Editing a nanobody against a cupin domain protein

The target is a cupin type-2 domain-containing protein from Verrucomicrobiota.

Target sequence: MDIVNIDQAEPFRTKDGSEIRELLAHRNSSIRSQSLAEARIPIGGSTMEHYHTKAEEIYYITHGTGRMKIGQAERDVRPGDAIAIPPGQAHKLWNTGEELLRLLCCCAPAYEHDDTIITELGQA

Starting nanobody, numbered sequentially along the chain: QVQLQESGGGLVQAGGSLRLSCAASGSISSSDSMGWYRQAPGKQREFVAISISGRGYYAGSVKGRFTISRDNAKNTVYLQMNSLEPEDTAVYYCNVNVNMKFYWGQGTQVTVSA

The predicted pose of the binder on its target:
């Protein structure tokens, strides 16, 4: 039985302190067609704008508040919101609240680093 | 690199107002966040307000009393602080987030006397 508690998952950190914790994927379980991770975005932080070439994604906000951009559309998001992100759609999420923004990230097919294309302007 | 210069702090009586300014050097788009944090003695730094794409977001403790605004042509963010309370006493820090990097100002002291 493959059970991973978030408290035991090893984090991966980005440059601005964002934490990614892979919960279930093909690397650590019997799951083959999808993956689940938690992202944590610090107060005042954001993801880089990016898209996935293959994966569709669902974000589910569990704590905090944010601003989500997909293509040209922008919306405020809050705990309990589920966000559909089709493949090829550039997207960015900002933390707009006074606590750590925490969200689940579900990818199908499973998340791979090489499936992610950064589109953030002003990147050196 | 982004460099930040705060101004506008000082001493004020409770119920008074102050306006903080923060000028940024470098390239900052309207979708990059610019905002304000504060740190009181013996406490952790806390969020005050942030501006993204012409929208302002506020901590619950300052909502309705503080207003964030931004002049993108001048790369400057402002914090209008009204109805100040002694609990607002802190060093106020300007912050921007560009390309997942945080840049911080040196801070400006705000002191609210009873």
């Amino acid at each position: 039985m493959d059970i991973v508690n978030i408290d035991q998952a090893e984090p991966f950190r980005t440059k601005d302190g964002s934490e990614i914790r892979e919960l279930l994927a093909h690397r650590n379980s019997s799951i083959r067609s999808q993956s689940l991770a938690e992202a944590r975005i610090p107060i005042g932080g954001s993801t880089m704008e990016h898209y996935h070439t293959k994966a569709e994604e669902i974000y589910y906000i569990t704590h905090g508040t944010g601003r989500m951009k997909i293509g040209q559309a922008e919306r405020d998001v809050r705990p309990g919101d589920a966000i559909a992100i089709p493949p090829g759609q550039a997207h960015k999420l900002w933390n707009t609240g006074e606590e750590l923004l925490r969200l689940l990230c579900c990818c199908a097919p499973a998340y791979e680093h090489d499936d992610t294309i950064i589109t953030e302007l002003g990147q050196a | 690199q982004v460099q930040l210069q705060e101004s506008g702090g000082g001493l004020v009586q409770a119920g008074g107002s102050l306006r903080l300014s923060c000028a940024a050097s470098g390239s900052i788009s309207s979708s990059d966040s610019m905002g304000w944090y504060r740190q009181a003695p013996g406490k952790q730094r806390e969020f005050v307000a942030i501006s993204i794409s012409g929208r302002g977001y506020y901590a619950g403790s300052v909502k309705g009393r503080f207003t964030i605004s931004r002049d993108n042509a001048k790369n400057t963010v402002y914090l209008q602080m009204n109805s100040l309370e002694p609990e607002d006493t802190a060093v106020y820090y300007c912050n921007v987030n560009v390309n997942m990097k945080f840049y911080w100002g040196q801070g400006t002291q705000v002191t609210v006397s009873a």

Every structure and every effect on binding described here was computed, not measured in an experiment.

1. The first mutant carried S31T in the binder's CDR1, and predicted affinity rose. The original serine made a backbone hydrogen bond to target W94. Threonine kept that bond and also rested against the tryptophan. A backbone bond can survive a change of side chain, so the gain probably came from the added methyl group meeting the broad indole ring. The S31T mutant became the current lead.

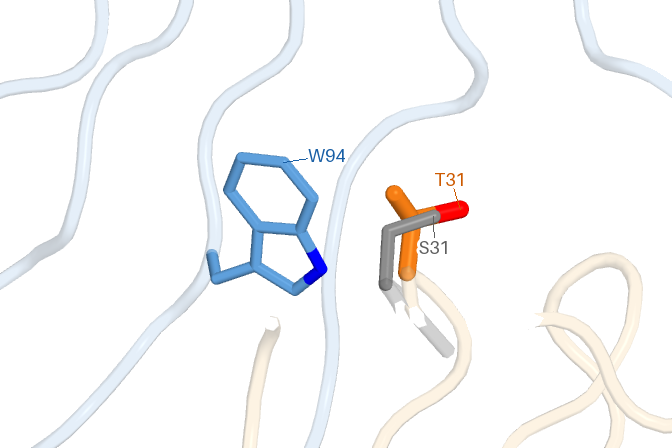
Close-up of S31T, with the old side chain in gray, the new one in orange and target W94 in blue. Here and below, any dashes link polar atoms that lie close in one sampled model; the text goes by what most predictions agree on, which may be fewer bonds.

2. With I52L+Y57F in CDR2, the nanobody was predicted to bind far worse than the current lead. Binder I52 had lain against target W94, while binder Y57 had touched target D76 and T96 and formed a hydrogen bond with D76. The mutant could not be placed reliably on the target, so its new contacts were unknown. Both edits look conservative, but leucine branches at a different carbon from isoleucine, and phenylalanine lacks tyrosine's hydroxyl. This pair alone could not show which change mattered, and neither was kept.

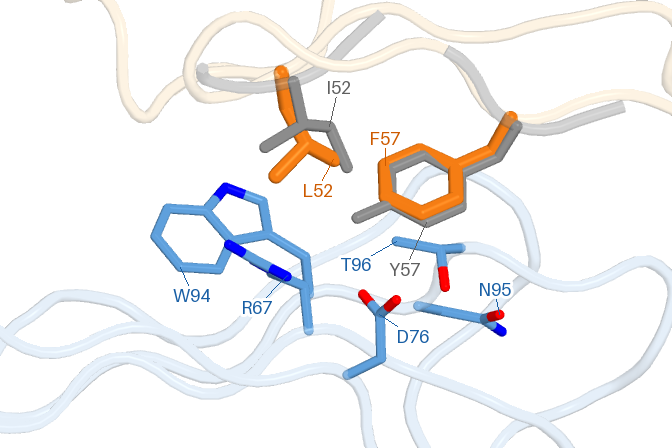
Close-up of I52L+Y57F with target R67, D76, W94, N95 and T96.

3. S53R, also in CDR2, left predicted affinity essentially unchanged. The serine had only grazed target E74. Arginine formed a salt bridge with that glutamate and reached target K69 and W94 as well, but it brought its positive charge close to that of K69. Repulsion from the lysine, along with the cost of ordering a long side chain, may have cancelled the benefit. The current lead kept its serine.

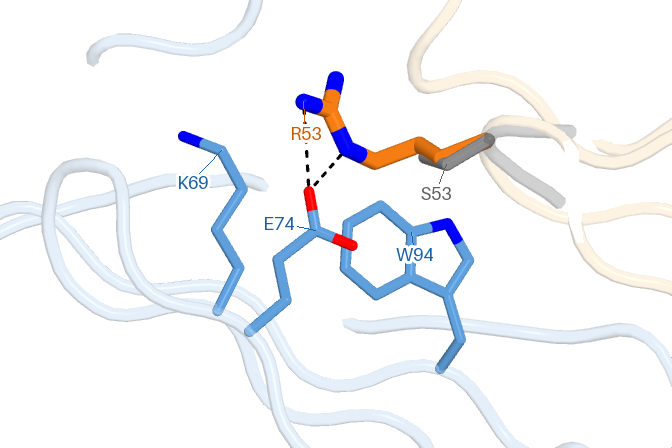
Close-up of S53R with target K69, E74 and W94.

4. The CDR1 edit D32R produced a far poorer predicted binder. Binder D32 sat near target E120, another negative residue, so reversing the charge might have been expected to help. Instead, the model found no dependable binding arrangement. Arginine is much longer than aspartate and may not have fitted, or the aspartate may have supported the shape of the loop. The known contacts did not explain the loss, and the edit was dropped.

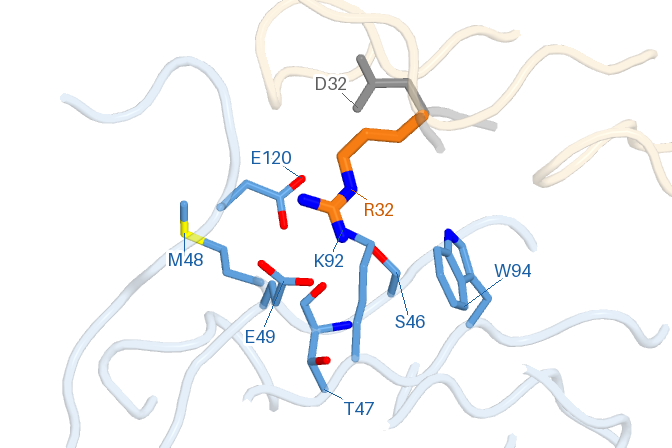
Close-up of D32R, laid onto the earlier design's pose, with target residues including M48, K92, W94 and E120.

5. Predicted affinity fell steeply with S53G. The serine's only contact had been its faint one with target E74, yet the glycine mutant had no well-defined position on the target. Losing so little contact hardly accounted for this. Since arginine had been tolerated here, the hydroxyl itself was apparently dispensable, and a more plausible cause was that glycine made the CDR2 backbone too flexible. Serine stayed.

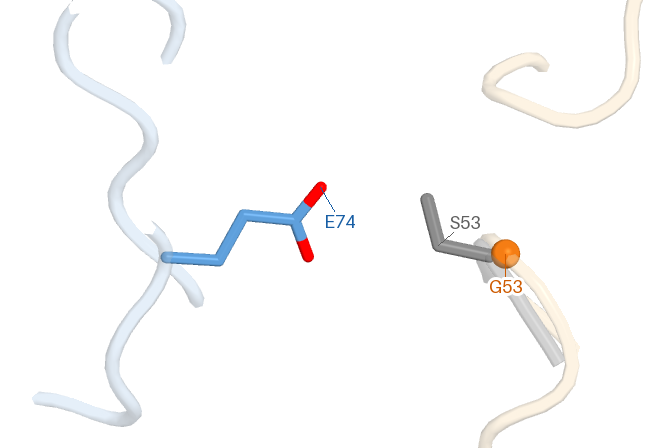
Close-up of S53G with target E74.

6. Y57F, this time on its own, was predicted to bind far worse. The edit kept the aromatic ring that had rested on target D76 and T96 but removed the hydroxyl, and the complex could no longer be modelled with confidence. This suggested that the hydrogen bond to D76 was an important anchor, as a carboxylate next to a ring is better served by one that carries a donor. Y57F alone was enough to reproduce the outcome of the second mutant, leaving the effect of I52L unknown. The tyrosine was retained.

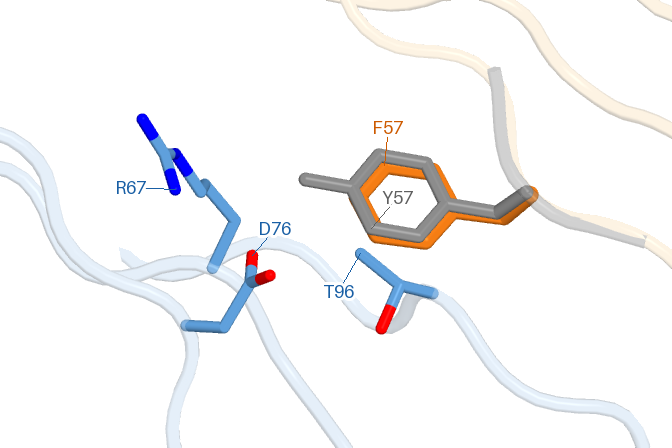
Close-up of Y57F, laid onto the earlier design's pose, with target R67, D76 and T96.

7. In CDR3, N99Y lowered predicted affinity. In the current lead, the asparagine only skimmed target M48 and the stretch from E120 to Q123. Tyrosine settled against target M48, E120 and G122 and hydrogen-bonded to the G122 backbone. Nearby, binder N97 gained contact with target G44, and binder M100 with target P42. These additions did not explain the decline, though the loop may have paid a price to accommodate the ring. A fuller set of contacts was no guarantee of improvement, and the edit was discarded.

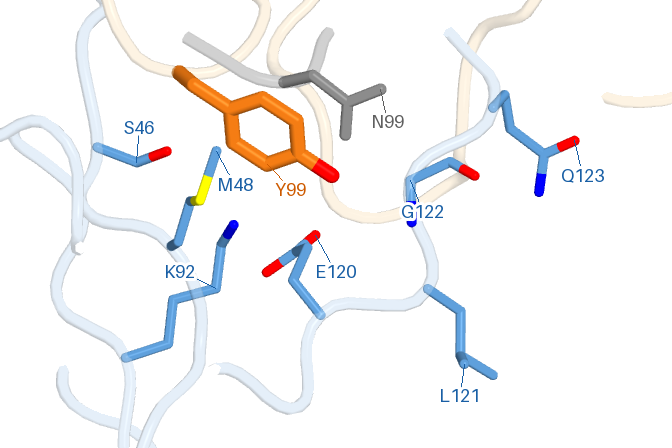
Close-up of N99Y with target residues including M48, E120, L121, G122 and Q123.

8. The F102Y mutant, also altered in CDR3, was a poorer predicted binder. Phenylalanine had covered target P42, G44 and G45, whereas tyrosine held on to G45 only. Binder Y37 gained a hydrogen bond to the target G44 backbone and binder N99 moved against target M48, but these did not make up the difference. Proline and glycine offer a shallow surface that suits a flat, nonpolar ring, and the added hydroxyl may have shifted the ring off it. Phenylalanine remained in the current lead.

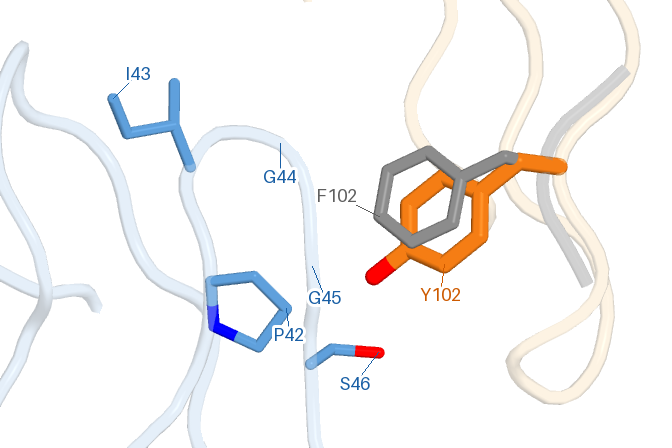
Close-up of F102Y with the target loop from P42 to S46.

9. R55S in CDR2 caused a large fall in predicted affinity. The arginine had formed a salt bridge with target D76 and lain alongside target R67, despite their like charges. With serine, no reliable complex emerged. Serine is uncharged and too short to stand in for arginine, so it probably gave up both the bridge and the contact with R67. Any relief from repulsion was apparently worth much less, and the edit was rejected.

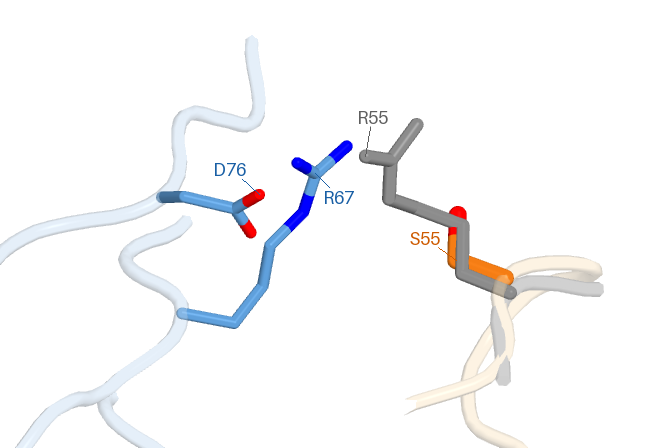
Close-up of R55S with target R67 and D76.

10. R55W, at the same position, was likewise predicted to bind far worse than the current lead. Tryptophan offered bulk and a ring that could in principle stack against target R67, but this mutant's placement was also uncertain. With both a small and a large neutral residue faring badly, the simplest inference was that the position needed arginine's charge and reach toward target D76. Binder R55 was kept.

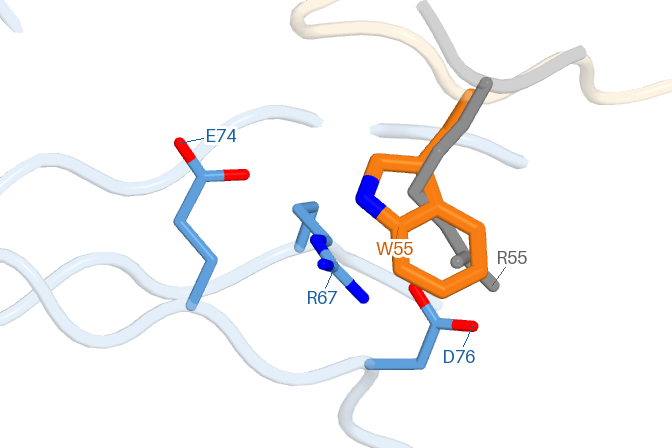
Close-up of R55W, laid onto the earlier design's pose, with target R67, E74 and D76.

11. S53F made the nanobody a much poorer predicted binder. The serine's light touch on target E74 gave way to a complex too uncertain to interpret. Position 53 had now tolerated arginine but neither glycine nor phenylalanine, so size alone was not the explanation. A flexible, polar side chain can probably adapt to the charged surroundings of target K69 and E74, where a rigid, nonpolar ring cannot. The current lead was unchanged.

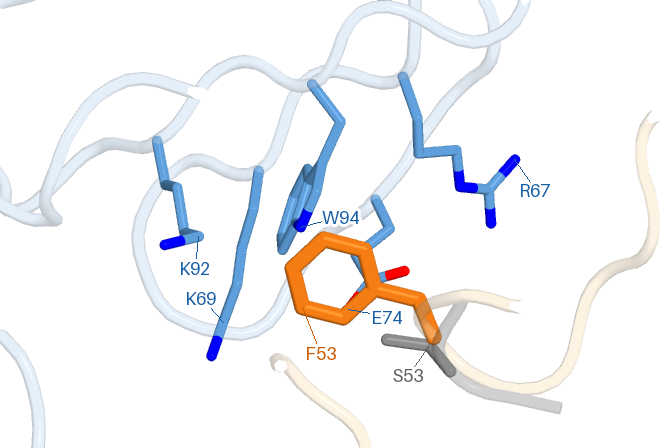
Close-up of S53F, laid onto the earlier design's pose, with target R67, K69, E74, K92 and W94.

12. With N97Y in CDR3, predicted affinity rose sharply. The asparagine had made a hydrogen bond to the backbone of target G44. Tyrosine instead lay across target G45 and S46 and bonded to the backbone of S46. Glycine leaves the main chain exposed, allowing a ring to approach closely while a polar group finds a backbone partner. That combination of surface contact and hydrogen bonding probably explained the gain. This mutant, carrying S31T+N97Y, became the current lead.

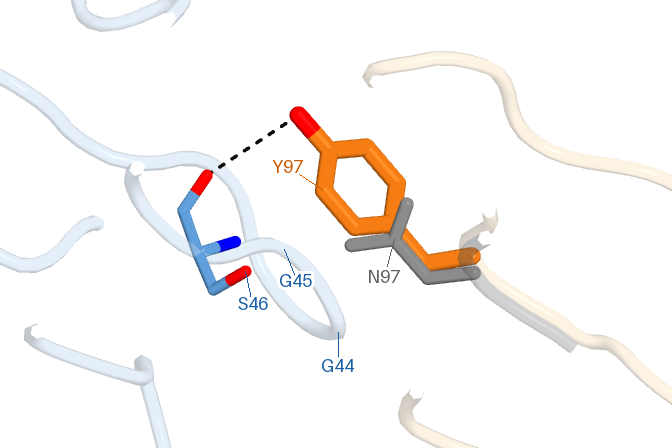
Close-up of N97Y with target G44, G45 and S46.

13. S33A in CDR1 made no appreciable difference to predicted affinity. Serine and alanine both made only marginal contact with target G44 and W94. The hydroxyl therefore seemed to contribute little, and one small residue served about as well as the other. The edit was not carried forward.

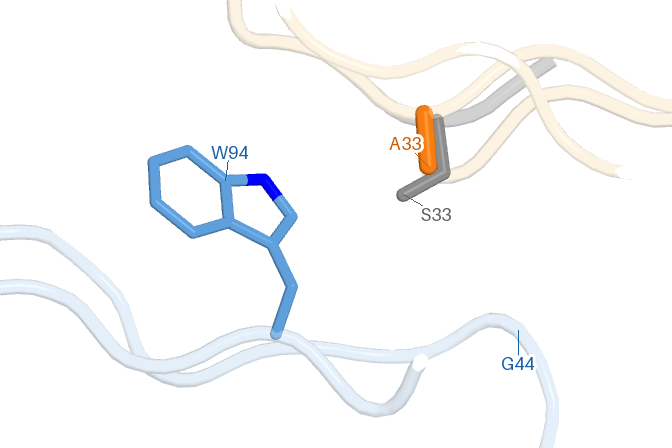
Close-up of S33A with target G44 and W94.

14. The CDR2 mutant I52M was predicted to bind worse. Methionine preserved isoleucine's contact with target W94 and extended to target R67, but binder I50 lost its contact with target G44. The compact, branched isoleucine may have held this part of CDR2 in register better than the longer, more flexible methionine. An edit can have costs beyond its own position, and this one was set aside.

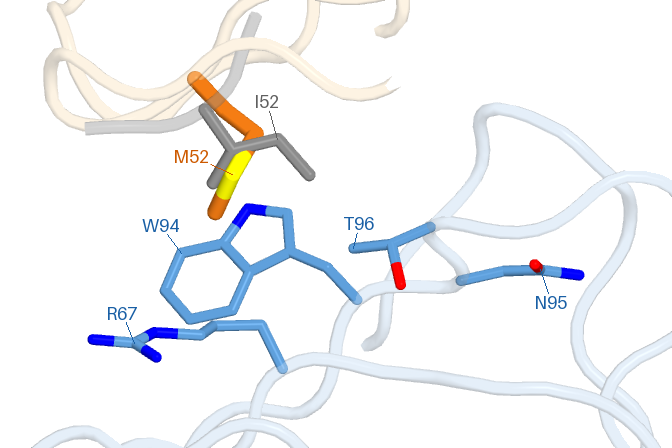
Close-up of I52M with target R67, W94, N95 and T96.

15. T31Y+V98K, pairing edits in CDR1 and CDR3, gave a better predicted binder. Like the threonine before it, binder Y31 touched target W94 and kept the backbone hydrogen bond to it, but the larger side chain also reached target K69. Binder S53 gained a hydrogen bond to target E74. At binder position 98, neither valine nor lysine made lasting contact with the target. An aromatic ring suits both a tryptophan and the hydrocarbon stem of a lysine, which made Y31 a plausible contributor, but neither edit was tested alone and the gain belonged to the pair. Both entered the current lead.

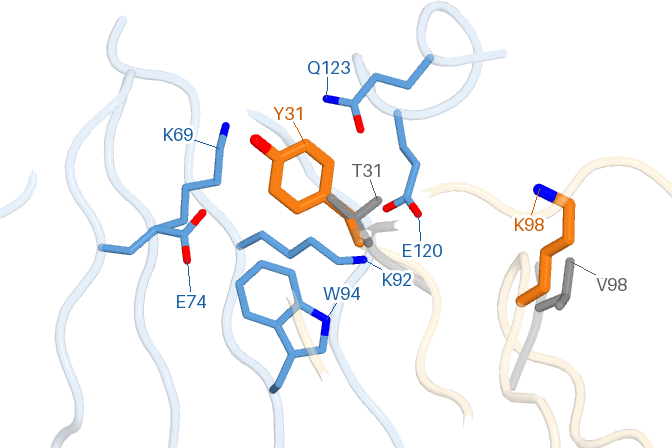
Close-up of T31Y+V98K with target residues including K69, E74, W94 and E120.

16. Predicted affinity fell a long way with S33T+I52Y, in CDR1 and CDR2. Binder S33 had been at the fringe of target G44 and W94, and binder I52 had sat against W94. The mutant yielded no trustworthy model of the complex. Both edits added bulk near the same tryptophan, so crowding was a possible cause, consistent with the results for S33A and I52M. Their separate effects could not be determined, and neither was kept.

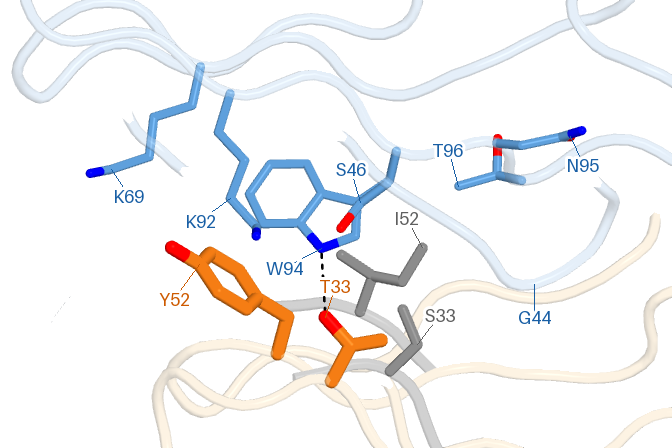
Close-up of S33T+I52Y with target residues including G44, K69, W94 and T96.

The best design overall was mutant 15, which differed from the start by S31Y+N97Y+V98K. It was predicted to bind far better than the starting nanobody, and its interface was modelled with confidence.

Final sequence: QVQLQESGGGLVQAGGSLRLSCAASGSISSYDSMGWYRQAPGKQREFVAISISGRGYYAGSVKGRFTISRDNAKNTVYLQMNSLEPEDTAVYYCNVYKNMKFYWGQGTQVTVSA

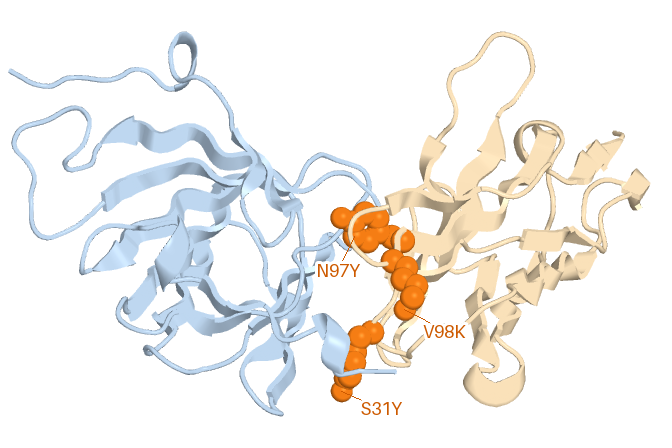
The whole final complex, with the target in pale blue, the binder in pale orange and the side chains that differ from the start as orange spheres.

For this target, the predictions favor a binder that covers the P42 to S46 loop with aromatic rings: tyrosine at binder position 97, where it can also bond to the backbone, and phenylalanine at 102. Around target W94, they favor isoleucine at binder position 52 and a side chain at 31 that reaches the indole, as threonine and tyrosine did, with tyrosine tested only alongside K98. Target D76 appears to need both the positive charge of binder R55 and the hydroxyl of binder Y57. Binder position 53 suits a polar residue near target E74, and 33 accepts serine or alanine. The framework residues Y37, F47 and G60, along with I50 and M100, also contributed to the modelled interface, but were never varied.

The predictions argue against neutral replacements at binder position 55, phenylalanine at 57, glycine or phenylalanine at 53, methionine at 52, and tyrosine at 99 or 102. They also favor leaving binder D32 and R55 in place despite their like-charged neighbours on the target, since every attempt to remove those apparent conflicts sharply lowered predicted affinity.